# Designing a nanobody against a GP-PDE domain-containing protein

The target is a GP-PDE domain-containing protein from an Actinomycetes bacterium, or possibly one domain of it: MLDWRAPVLENARKASELGLQAIHPHFLTVDQAVMDQAHAWGLAVNVWTVNKAEDINSMLDMGADTIITDDPALGLQELAKRS

The starting nanobody, numbered sequentially along its chain, is: QVQLVESGGGLVQAGGSLRLSCAASGRTESFLLMGWFRQAQGKEREFVATILLNRNTLYYTNSVKGRFTISRDDATNTVYLQMNSLKPEDTAIYYCAAAKPNEGHSYDDPDDFDYWGQGTQVTVSS

The two are predicted to dock like this:
């Protein structure tokens, strides 16, 4: 019963076929399987809108390429901790 | 066509435990989030706990962390809230809620949830 993946994966497949460089899914719709498949198709994954430290770190752990956030200071703080 | 039915509420002494159940029926395969909100008398509904179904990520409001546990049983489309170390301030009507994916969705804003149960009363006495 994993229907929520199908729209994100279909959009990623289309983006790859059109030669686009990235997808911009809502962060709640992305899991490791979606992340891995998009990367296998050569796409960056730029997630939005990630405003809590726990969620920022979860997306970075999965391999998100860009975190789009309303709180850039928090985002930079969380990135600094991971160096 | 979607129905959420809560059960397990009641009267319990402070320090006690209750387990709430929410049985979901109908076309539930598109749910991204399920969980629990509560509304105390004279207050707005507030986030308690939700589970993000694609990643099994559990979210809790700060006042219940360490005391409440959300879980699910996919085979029966049922979500549970185990409530331990209950306090009088936990007294409220507890609502089960579910959400489909959409743009701008949150895991903790009741306005972003599409389906709601009728609620079950939890009363914690001292």
């Amino acid at each position: 019963m994993l229907d929520w993946r199908a729209p994100v994966l279909e959009n990623a497949r289309k983006a790859s076929e059109l030669g686009l460089q990235a997808i911009h899914p809502h962060f709640l719709t992305v899991d490791q399987a979606v992340m891995d498949q998009a990367h296998a198709w050569g796409l960056a994954v730029n997630v939005w809108t990630v405003n809590k430290a726990e969620d920022i770190n979860s997306m970075l752990d999965m391999g998100a390429d860009t975190i789009i956030t309303d709180d850039p200071a928090l985002g930079l703080q969380e990135l600094a901790k991971r160096s | 066509q979607v129905q959420l039915v809560e059960s397990g509420g009641g009267l319990v002494q402070a320090g006690g435990s209750l387990r709430l159940s929410c049985a979901a029926s109908g076309r539930t395969e598109s749910f991204l989030l399920m969980g629990w909100f509560r509304q105390a008398q004279g207050k707005e509904r507030e986030f308690v706990a939700t589970i993000l179904l694609n990643r099994n990520t559990l979210y809790y409001t700060n006042s219940v962390k360490g005391r409440f546990t959300i879980s699910r049983d996919d085979a029966t489309n049922t979500v549970y809230l185990q409530m331990n170390s209950l306090k009088p301030e936990d007294t409220a009507i507890y609502y089960c809620a579910a959400a489909k994916p959409n743009e701008g969705h949150s895991y903790d804003d009741p306005d972003d949830f599409d389906y709601w149960g009728q609620g079950t009363q939890v009363t914690v006495s001292s």

All structures and binding effects described here come from computation, not from experiment.

## The three binding loops

What does R55I do in the binder's CDR2, where the arginine has no assignable contacts because the starting design cannot be reliably placed on the target? Predicted binding is weaker. The variant's placement is also uncertain, so contacts offer no explanation, and the starting sequence remains the working design.

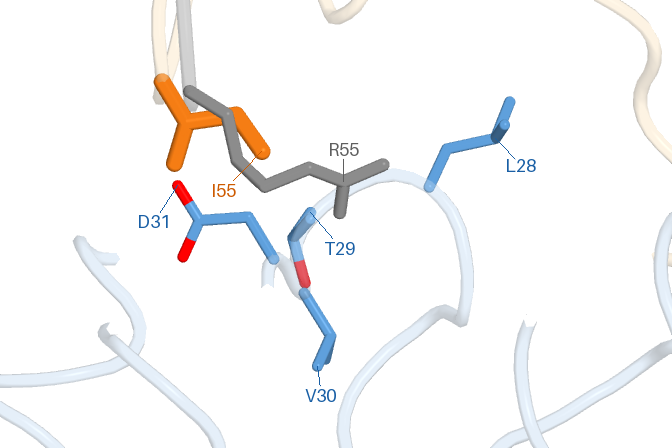
R55I near target L28, T29, V30 and D31, with the old binder laid onto the new pose, the old side chain gray, the new one orange and the target blue. In every panel, a dashed line is a polar contact in that particular model; the text follows the consensus of the predictions, so the two can differ.

How does Y59N/G104N/Y107F fare, changing one CDR2 and two CDR3 residues whose partners are likewise unknown? It is expected to hurt and is dropped. There is still no dependable interface to interpret.

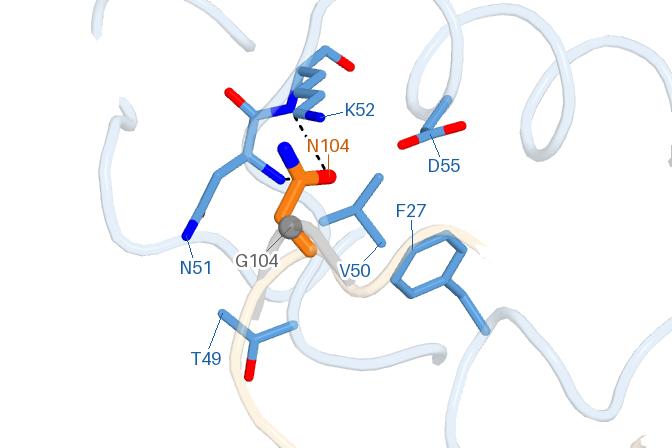
G104N near target F27, K52 and D55, with the old binder laid onto the new pose.

What about E29N/E103D/H105M, in CDR1 and CDR3 of the same unplaced binder? Predicted affinity increases, and this becomes the working design. A defined interface appears: binder M105 lies against target L28 and T29 and makes a backbone hydrogen bond to target H26. Binder N29 grazes the target's first four residues, and binder D103 brushes target W48. Methionine plausibly suits the nonpolar L28, but no single mutation can be credited.

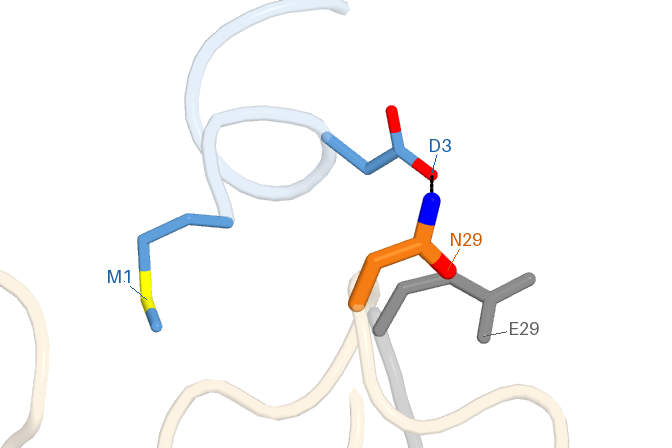
E29N beside target M1 and D3.

## CDR2 and the surface around target L28

Binder L52 rests on target L28, and binder Y59 hydrogen-bonds to target D55. Binder R55 hydrogen-bonds to the target backbone at F27 and V30 and touches D31 and M62. What follows from L52M/R55H/Y59H? Predicted binding is far weaker, and the variant, which has no reliable placement, is discarded. The shorter histidines may fail to reach the old partners.

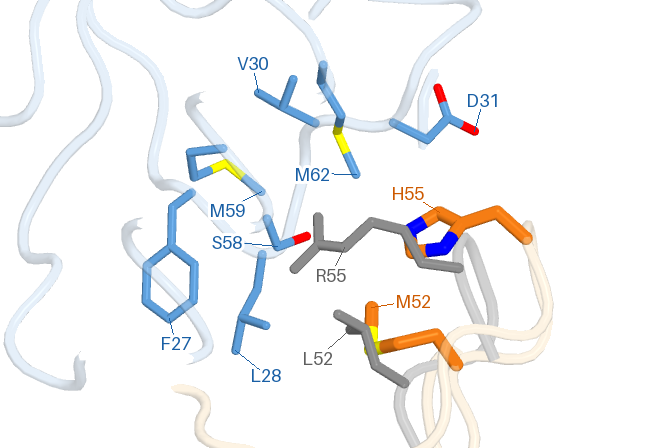
R55H and L52M near target F27, L28, V30, D31 and M62.

What happens with N54T/S106R? Binder N54 touches target W4 and D31 and hydrogen-bonds to the backbone of target L28, which S106 in CDR3 only skims. The pair is computed to be strongly unfavorable. The binder's position becomes uncertain, and this variant cannot show which mutation is responsible.

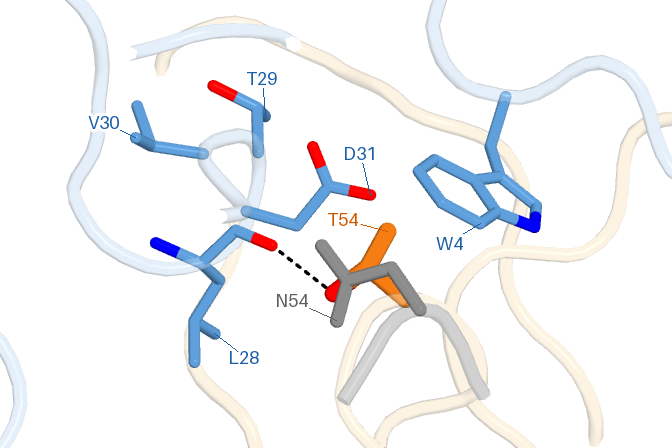
N54T near target W4, L28, T29, V30 and D31.

And N54T alone, replacing the same asparagine between target W4, L28 and D31? Predicted affinity decreases, so N54 stays. Placement is again unclear, and branched threonine may fit these surroundings poorly. The milder loss suggests that S106R adds harm in the paired variant.

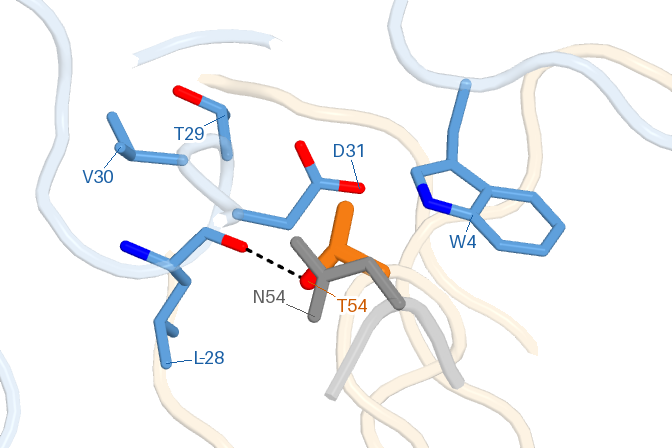
N54T alone, beside target W4 and residues 28 to 31.

How does L52N/R55I fare, replacing the leucine on target L28 and the arginine bonded to target F27 and V30? It is predicted to boost binding, and both mutations enter the working design. Binder N52 hydrogen-bonds to the target's L28 backbone, while binder I55 lies against target R5 and D31.

Neighboring contacts shift too. Binder N29 and N54 gain hydrogen bonds to the backbone of target L2, and binder S30 gains one to target W4. Binder L32 leaves target L28 and T29, and N54 stops resting against W4. Since R55I alone is unfavorable in the starting design, its value probably depends on its surroundings.

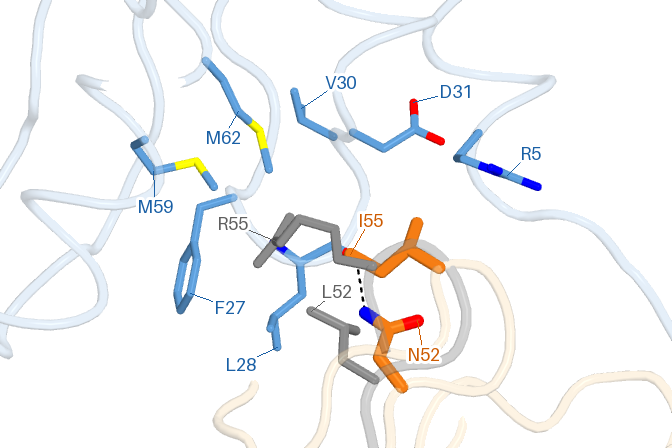
R55I and L52N near target R5, F27, L28, V30 and D31.

## The loops around the target's N-terminal end

Binder N54 now hydrogen-bonds to the target backbone at L2 and W4, touches D3, and bonds to R5 through its own backbone. What does N54T do here? Predicted affinity falls sharply, and the variant is set aside with no clear binding position. Threonine may be unable to reproduce asparagine's bridge between two backbone sites.

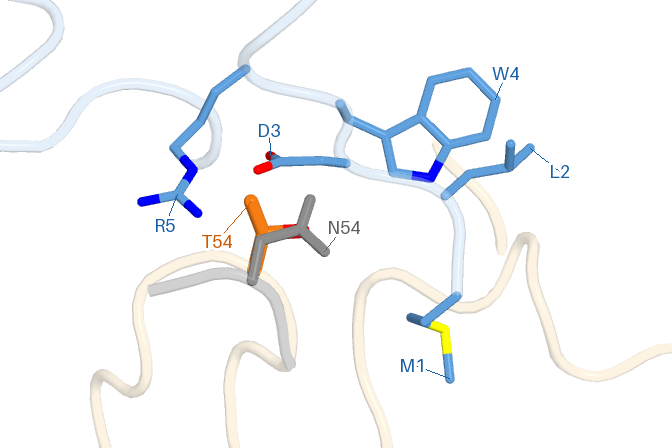
N54T near target residues M1 to R5, with the variant laid onto the earlier design's pose.

What comes of P101L, at a CDR3 proline that sits against target W4? It is predicted to diminish binding, so proline stays. Leucine reaches target W4, H26 and T29, but binder N54 no longer nestles against target D3, nor binder M105 against target H26. The larger, more flexible residue may displace its neighbors.

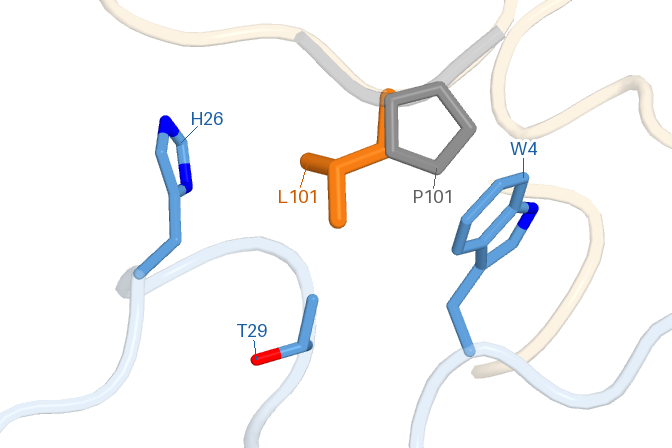
P101L beside target W4, H26 and T29.

Binder K100, also in CDR3, has no consistent target partner. What does reversing its charge with K100E do? Predicted binding is stronger, and the mutation is kept. Glutamate has no lasting partner either, so contacts do not explain the gain, though overall charge or loop shape might.

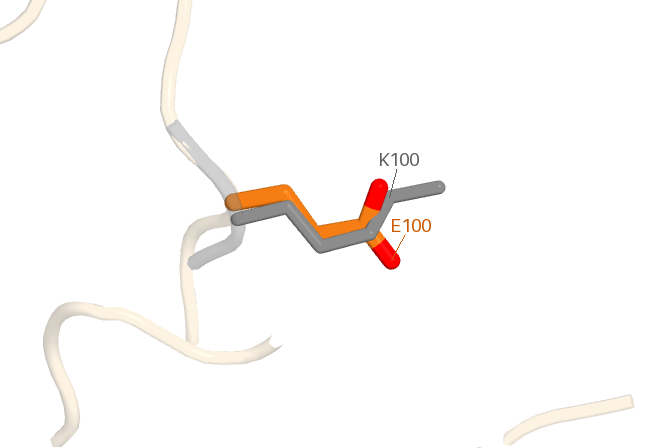
K100E, with no target residue close enough to draw.

How does L32E fare in CDR1, where the leucine now leans on target W4? It is expected to hurt greatly and is rejected. The binder loses its defined position, probably because a charged carboxylate is a poor substitute for hydrocarbon against a tryptophan ring.

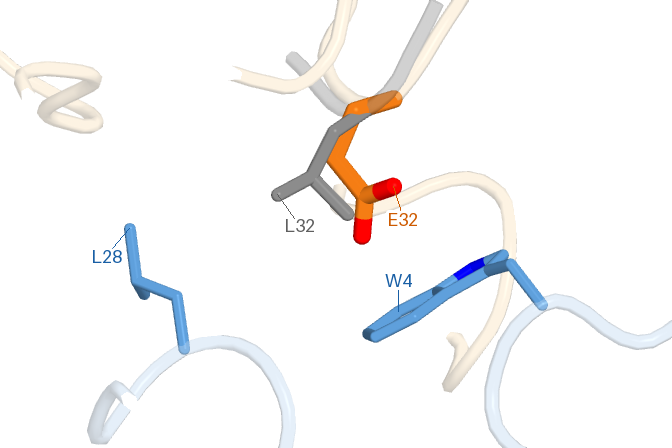
L32E near target W4 and L28.

Binder F31 lightly contacts target M1 and W4, while binder N54 still bridges the backbone of target L2 and W4. What is the effect of F31L/N54T? Predicted binding is much weaker, and neither is kept. No trustworthy interface remains, but N54T has already done similar damage alone, so F31L's role is unresolved.

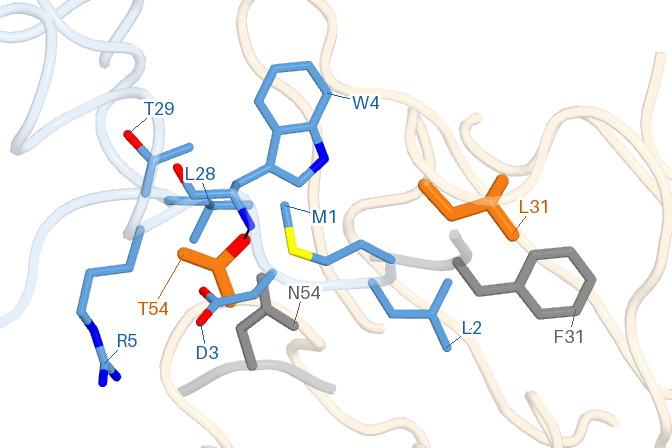
N54T and F31L near target M1 to R5, L28 and T29.

What if L53A shortens a CDR2 leucine that only brushes target M1? Predicted affinity decreases steeply, and leucine is retained. The variant cannot be placed with confidence. So light a contact hardly explains this, and the leucine may also support the loop's shape.

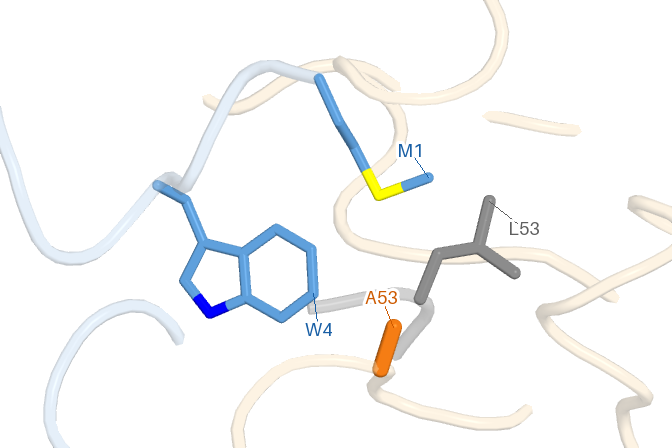
L53A beside target M1 and W4.

## CDR3 margins and the CDR2 tip

In CDR3, N102 has no regular partner and S106 grazes target L28. How does N102H/S106R turn out? It is computed to be highly unfavorable and is dropped. Binder H102 just reaches target H26, and R106 finds no stable contact. Binder I55 loses its contact with target T29, and binder M105 its packing against target H26. Added bulk may distort the fit, consistent with the earlier S106R variant.

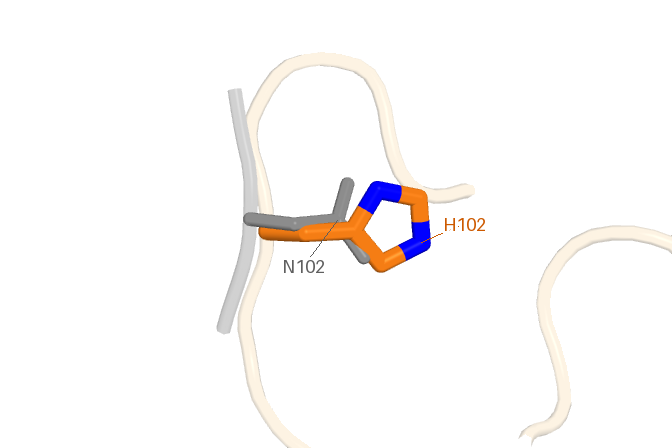
N102H, with no target residue within drawing range.

What does A99L do, enlarging a CDR3 alanine that makes no persistent target contact? It is expected to help and joins the working design. Leucine also lacks a steady partner, leaving the gain unexplained by contacts. It may brace the loop from within.

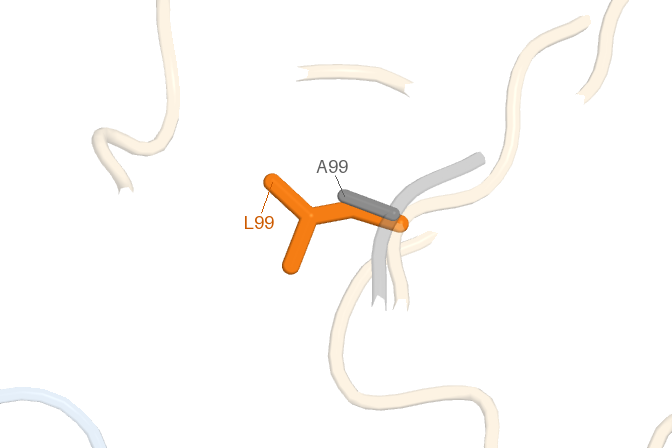
A99L, with no target residue near enough to show.

With E100 and L99 in place, binder N54 keeps its hydrogen bonds to target L2, W4 and R5 and its contact with D3. What does N54T do here? Predicted affinity increases, and the mutation is adopted. Threonine fits against target D3, W4 and R5 and hydrogen-bonds to the W4 backbone, while binder L53 settles onto target M1.

Closer packing may offset the lost hydrogen bonds. Only K100E and A99L distinguish this variant from the previous single N54T variant, so one or both apparently let the loops accommodate threonine.

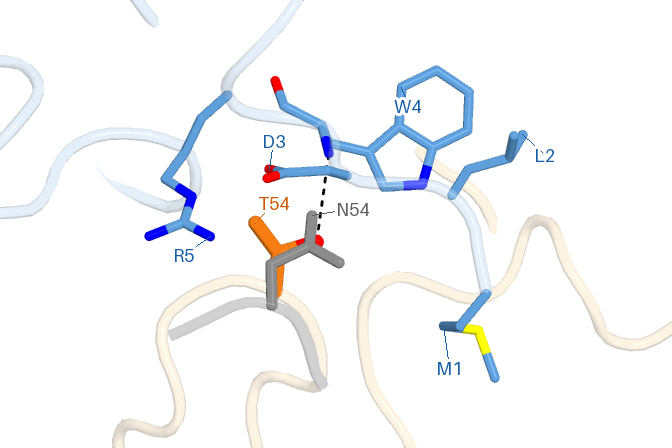
N54T beside target M1, L2, D3, W4 and R5.

## The interface as a whole

The best design carries E29N/L52N/N54T/R55I/A99L/K100E/E103D/H105M, with a confidently modelled interface and far stronger predicted binding than the start: QVQLVESGGGLVQAGGSLRLSCAASGRTNSFLLMGWFRQAQGKEREFVATINLTINTLYYTNSVKGRFTISRDDATNTVYLQMNSLKPEDTAIYYCAALEPNDGMSYDDPDDFDYWGQGTQVTVSS

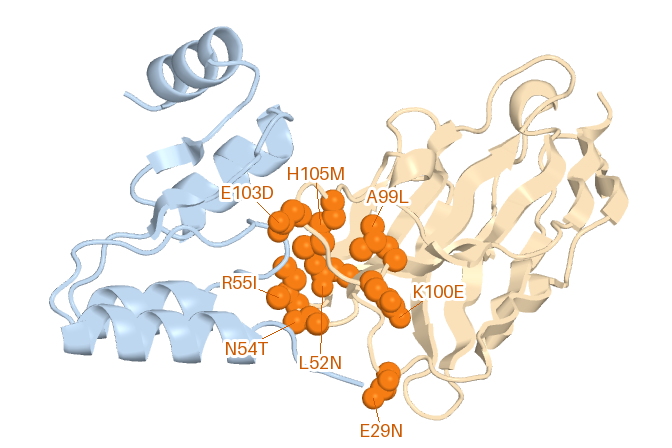
The final complex, with the target pale blue, the binder pale orange and the changed side chains as orange spheres.

The predictions favor a binder that grips the target's N-terminal stretch, with nonpolar L32 and P101 against target W4, L53 against target M1, and backbone hydrogen bonds from binder N29 and S30. In CDR2, small polar N52 and T54 bond to the target backbone, while I55 covers target R5, V30 and D31.

Binder Y59 and M105 supply nonpolar surface for target L28, and M105 also engages target H26. Aromatic binder Y107 meets target F27 and hydrogen-bonds to target D55. Binder K65 and D108 form salt bridges with target E54 and K52, respectively.

The predictions also favor leucine at binder position 99 and glutamate at 100. They disfavor glutamate at 32, alanine at 53, leucine at 101 and probably arginine at 106. Threonine at 54 is favored only in the design that already carries both L99 and E100.